# Shaping a minibinder against the phosphatase KdsC

The target is KdsC, the 3-deoxy-D-manno-octulosonate 8-phosphate phosphatase of Gammaproteobacteria. The site is mostly helical, with nonpolar side chains set among lysines, arginines and glutamates.

Target sequence: MQNRIEKAKKIKLLILDVDGVLTDAKLYFDEQGKEYKAFNVRDGLGIKLLQKAGIEVAVISGRASKPVELRMEMLGIKLVYLGQLDKGEAFKDIIAKVGCTADQAAHVGDDLIDLPVLIQVGLAIAVQDASEFILPYVDWQTHLTGGHGAVREVCDFILQAQGKMDGLVESFKKI

Starting 71-residue minibinder: MTKEELERLARDLIEAAQILNNSPLLEPEPTKNEDGEEEVRATPKQQEIMDTIFILAMKAEALERRARRLQ

Co-folded model of the target and the binder:
Amino acid sequence: MQNRIEKAKKIKLLILDVDGVLTDAKLYFDEQGKEYKAFNVRDGLGIKLLQKAGIEVAVISGRASKPVELRMEMLGIKLVYLGQLDKGEAFKDIIAKVGCTADQAAHVGDDLIDLPVLIQVGLAIAVQDASEFILPYVDWQTHLTGGHGAVREVCDFILQAQGKMDGLVESFKKI
Amino acid sequence: MTKEELERLARDLIEAAQILNNSPLLEPEPTKNEDGEEEVRATPKQQEIMDTIFILAMKAEALERRARRLQ
């Protein structure tokens, strides 16, 4: 038995990488050469569902990006750490601000820069297309890839493990 | 509606939401704070577009659940 369900029951905080997790890690530019990010709508809805269920969401990225700043604001994510080469320090600051323990945090990552957080959290997660070299350090690898629903898959799993999905589903039966 | 009709409508709504989600209308519009530093704030226009995206996504997922209940 994988004990990831028992770990997910404890989660009060989900910490996300951006590139390769909320996105597919490709660079997109418009006709004027301005960078944009291709975010997944279902991931965004999953994040809002977690927040409605009382679970905090935070972001740590090694890159600074204006599209990411706007996306996080629109999602109501207040704990946003961009341009962070030392994600372990950002993690410690986040859990202190939230007032939770490391065992109550989950993290979704895709590459070696995520290891300082993955080795500390109570629920460590890799996306389907993550670097193979982080897999020994995660509790779970998603079925879906980064930018293509992997984050929504994690959101749904946590909500189901905590018994909170049924209440959220009831709110949608009105359609 | 049939299962297939519900599935088609849900796909169309998700596609519409995704088009809006990647729209140039949501591009960052940096401004200056009191210290002269650039900051990004959501405008009322951008907030309205994001609300619409979430409504479309929620309706699409409700249709998907209805379709799954039909055999």

All structures here are modeled, so every effect on binding is a prediction rather than a measurement. Each trial alters the parent sequence, meaning the best design so far. Swapped residues belong to the binder, and the partners they touch belong to the target.

## The two helices and the loops between them

Trial 1 makes I14→K/L26→F. I14, on the first helix, rests against target R42, while loop residue L26 grazes L70. The variant scores far below the parent sequence and cannot be placed reliably on the target. Repulsion between the lysine and R42 may contribute.

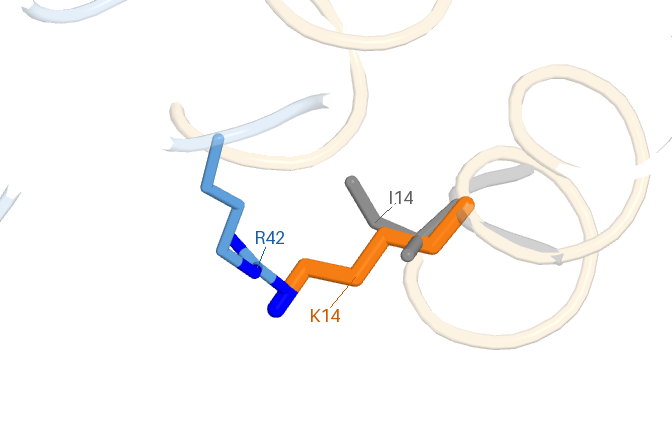
I14→K overlaid on the parent sequence's pose near target R42, with the old side chain gray, the new orange and the target blue. Here and below, any dashes link polar atoms that lie close in one sampled model; the text follows the consensus of the predictions, so the two can differ.

Trial 2 tries P28→I/Q46→D. Loop residue P28 nestles against target K66, P67 and L70, and Q46, on the second helix, also meets L70. The pair is predicted to weaken binding greatly. I28 keeps only L70, D46 has no lasting partner, and binder E27 loses its salt bridge to K34. Proline's rigidity may help position this loop.

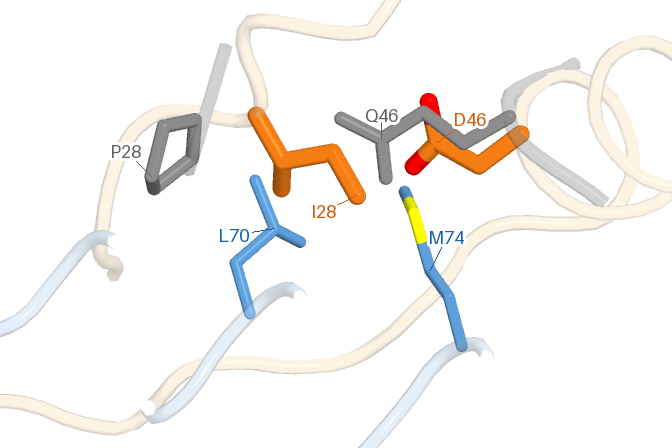
P28→I/Q46→D near target L70 and M74, with the old binder overlaid on the new pose.

Trial 3 is N22→W/M58→Y. N22 skims target K37, A38 and F39, while M58, on the second helix, lies against L45 and F172. The design scores below the parent sequence. W22 contacts A38 and hydrogen-bonds to the F39 backbone, but Y58 loses L45 and binder N21 loses V41. Those nonpolar losses may outweigh the gains.

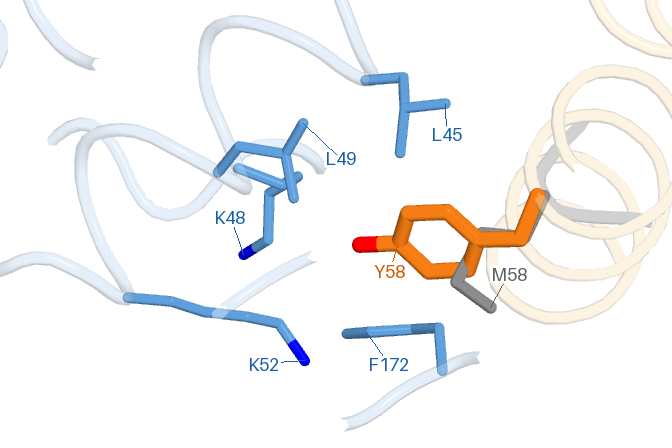
M58→Y among target L45, K48, L49, K52 and F172.

Trial 4 makes N21→E/R65→A. N21 touches target V41 and hydrogen-bonds to R71 and the F39 backbone; R65 leans on F172. Predicted binding is essentially unchanged, so the parent sequence stays. E21 forms a salt bridge with R71 but gives up the backbone bond, and A65 loses contact. These effects may cancel.

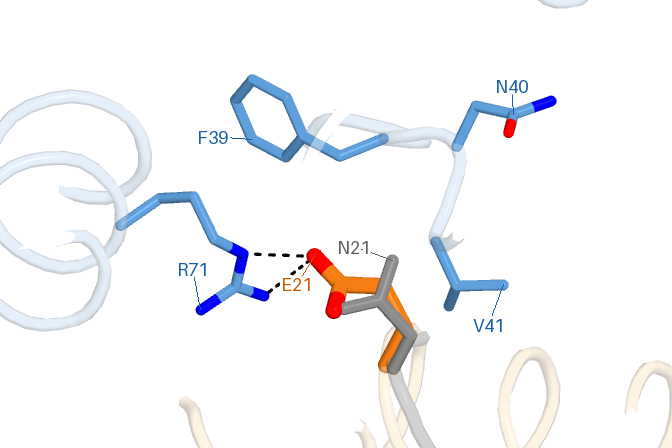
N21→E beside target F39, N40, V41 and R71.

Trial 5 puts Q46→P/A62→Q in the second helix, where Q46 touches target L70 and A62 has no regular partner. It scores far below the parent sequence. No dependable bound arrangement emerges, perhaps because proline, lacking a backbone amide hydrogen, disturbs the helix.

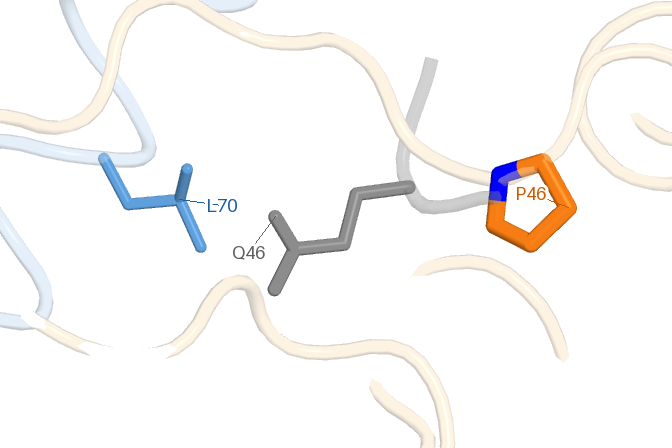
Q46→P overlaid on the parent sequence's pose near target L70.

## Along the face of the second helix

Trial 6 tries I14→M/F54→M. I14 contacts target R42, and F54 covers G44, K48 and L75. The swaps are predicted to strengthen binding, and both enter the parent sequence. M14 reaches V41 as well as R42, M54 settles against G44 and L45, and binder M50 gains R71. Flexible methionines may follow this surface more closely, though neither swap is tested alone.

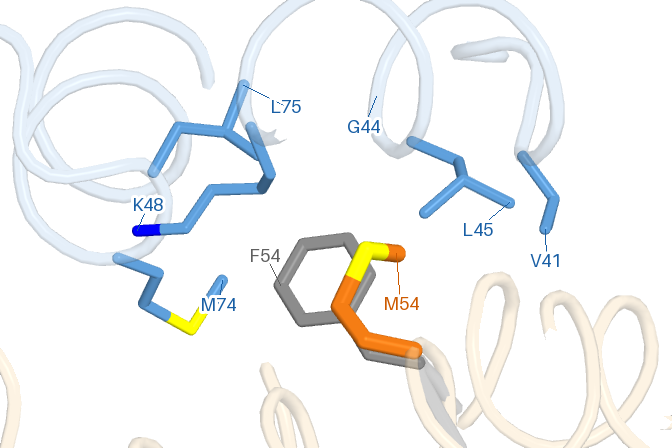
F54→M among target V41, G44, L45, K48, M74 and L75.

Trial 7 is M50→F/R69→A. M50 sits against target R71, M74 and L75, while R69 lies near the similarly charged K173. This variant scores above the parent sequence and replaces it. F50 keeps the same partners, A69 makes no lasting contact, and binder Q47 gains a hydrogen bond to the M74 backbone. Fuller packing by the ring, relief of repulsion, or both could be responsible.

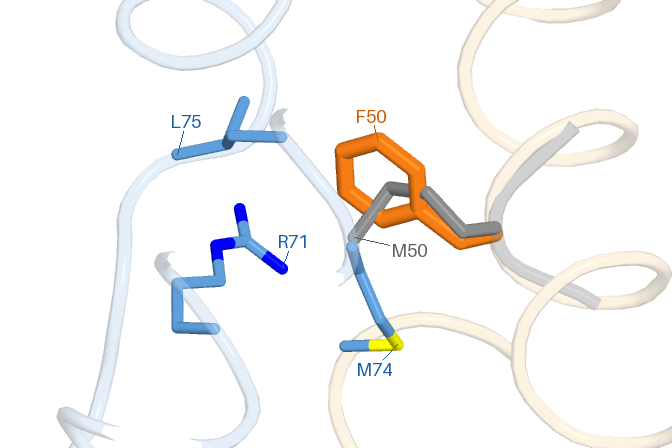
M50→F beside target R71, M74 and L75.

Trial 8 makes E38→Y/M58→I. Strand residue E38 forms a salt bridge with target K66, and M58 touches L45 and F172. Weaker binding is predicted. Y38 loses the bridge, and although I58 keeps both partners, binder M54, K59 and E61 shed contacts. The missing charge or isoleucine's branched shape may be the cost.

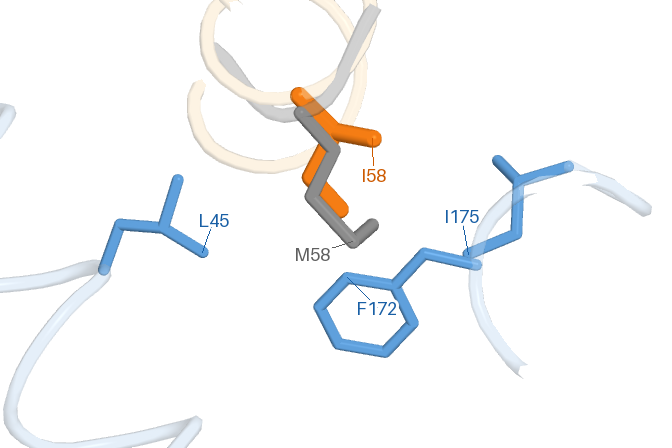
M58→I near target L45, F172 and I175.

Trial 9 combines V40→L/M58→Y. Loop residue V40 meets target K66, E69 and L70, while M58 spans L45 and F172. The result scores far below the parent sequence. Y58 adds I175 and a hydrogen bond to S171, but L40 loses E69, and binder P28 and P30 leave K66. The longer leucine may displace the loop.

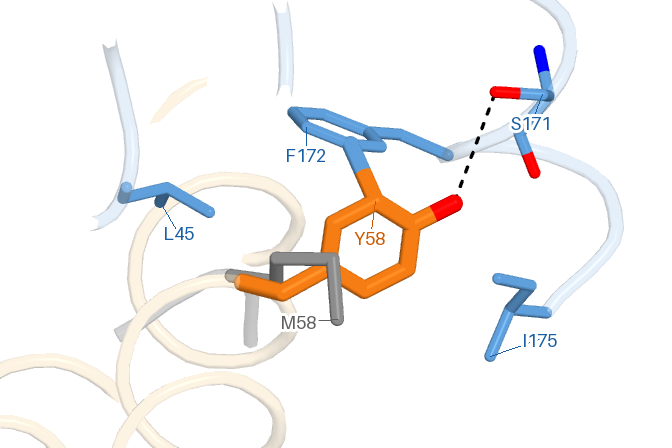
M58→Y with target L45, S171, F172 and I175.

Trial 10 restores two starting residues through M14→I/F50→M. M14 touches target R42, and F50 covers R71, M74 and L75. The reversal is predicted to weaken binding. I14 still meets R42, but M50 misses L75 and binder Q47 loses its hydrogen bond. This fits a useful role for the ring without isolating it.

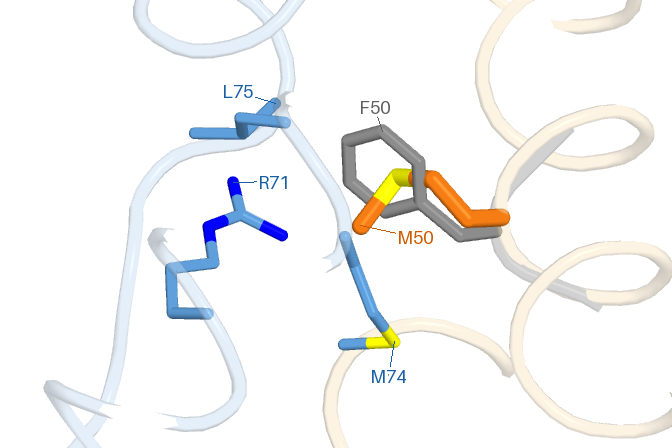
F50→M beside target R71, M74 and L75.

## Loop contacts and polar partners

Trial 11 tries L26→G/E38→V. L26 now rests on target M74, and E38 pairs with K66. The variant scores far below the parent sequence. G26 only brushes L70, the salt bridge disappears, and binder P28 and P30 lose contacts. Glycine may loosen a loop that also loses a nearby charged anchor.

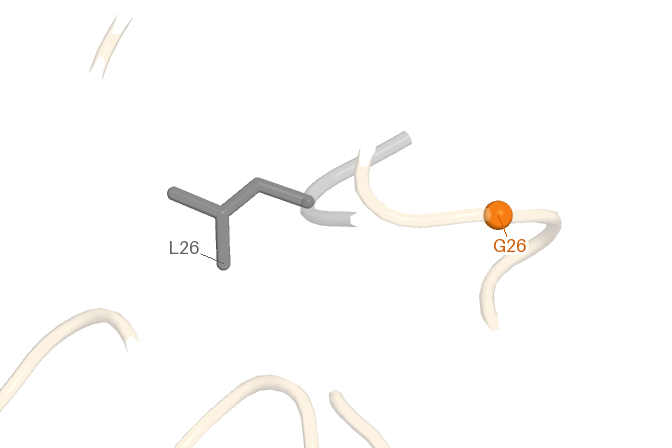
L26→G with the old binder overlaid on the new pose and no target residue near enough to draw.

Trial 12 is N21→F/E27→L. N21 hydrogen-bonds to target F39 and R71, and E27 forms a salt bridge with K34. Together the swaps are predicted to weaken binding. F21 spreads over F39, N40, V41 and L75, with a backbone hydrogen bond to R71, and L27 finds L70. The added nonpolar contact apparently cannot repay the lost F39 bond and salt bridge.

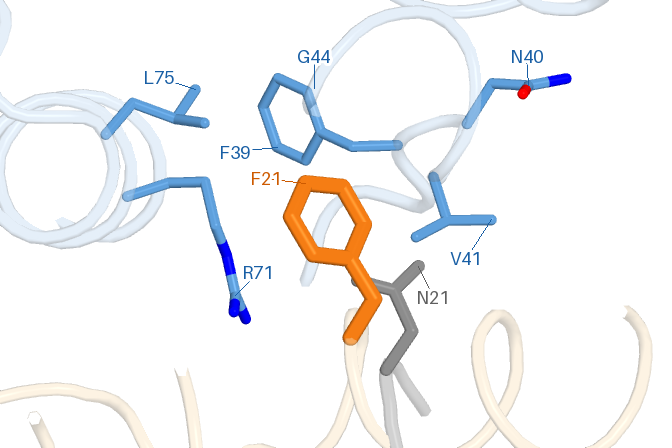
N21→F among target F39, N40, V41, G44, R71 and L75.

Trial 13 makes E61→Q/R65→L. E61 forms salt bridges with target R42 and R152 and touches L45; R65 now contacts V169. The design scores below the parent sequence. Q61 hydrogen-bonds to R152 and meets F172, while L65 touches V169 and F172. A neutral amide probably suits the two arginines less well than a carboxylate does.

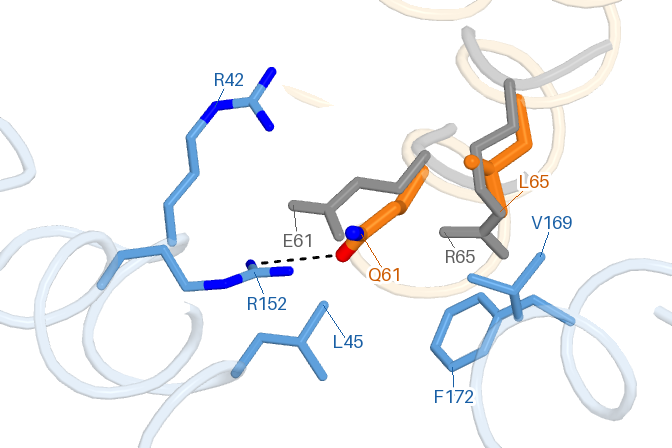
E61→Q/R65→L near target R42, L45, R152, V169 and F172.

Trial 14 places A17→Y/N21→G in the first helix. A17 lightly touches target V41, while N21 engages F39, V41 and R71. Predicted binding weakens sharply, and the binder's placement is uncertain. Tyrosine may crowd the interface, while glycine removes side-chain hydrogen bonds and tends to destabilize helices.

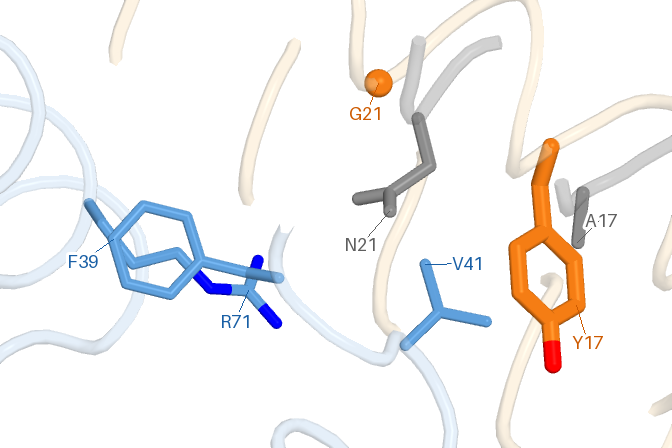
A17→Y/N21→G near target F39, V41 and R71.

Trial 15 tries L26→I/E39→R. L26 lies against target M74, and strand residue E39 grazes E69. The pair scores far below the parent sequence. Both positions keep their partners, so the contacts do not explain the drop.

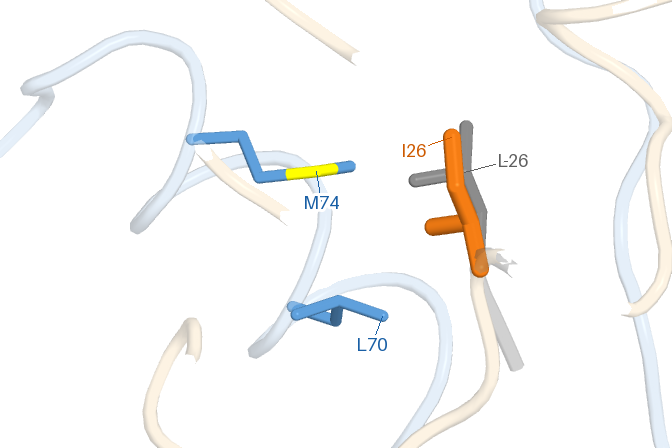
L26→I beside target L70 and M74.

## The whole interface

The best design comes from trial 7. It carries I14→M/M50→F/F54→M/R69→A and scores far above the starting design.

Final sequence: MTKEELERLARDLMEAAQILNNSPLLEPEPTKNEDGEEEVRATPKQQEIFDTIMILAMKAEALERRARALQ

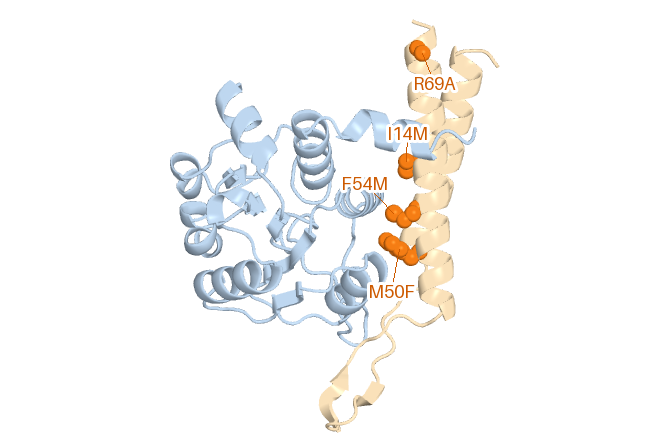
The final complex, with the target pale blue, the binder pale orange and side chains that differ from the start as orange spheres.

The predictions favor a nonpolar face on the binder's second helix: aromatic F50 against target R71, M74 and L75, I53 against V41, and flexible M54 and M58 around L45. They also favor methionine at binder position 14 and alanine at 69, although paired swaps leave each residue's share uncertain.

Around that face, the favored design matches target charges. Binder E61 and E64 pair with target R42, E61 also with R152, E27 with K34, and E38 with K66. Binder position 21 suits a polar partner for target R71, either asparagine or apparently glutamate. Binder L26, P28, V40 and Q46 fit against the target helix running from K66 to M74.

The predictions argue against removing those salt bridges, reshaping the loop contacts, or placing lysine at binder position 14, proline at 46, glycine at 21 or 26, or a ring or branched side chain at 58. In these models, extra contact seldom pays when established interactions are lost to make it.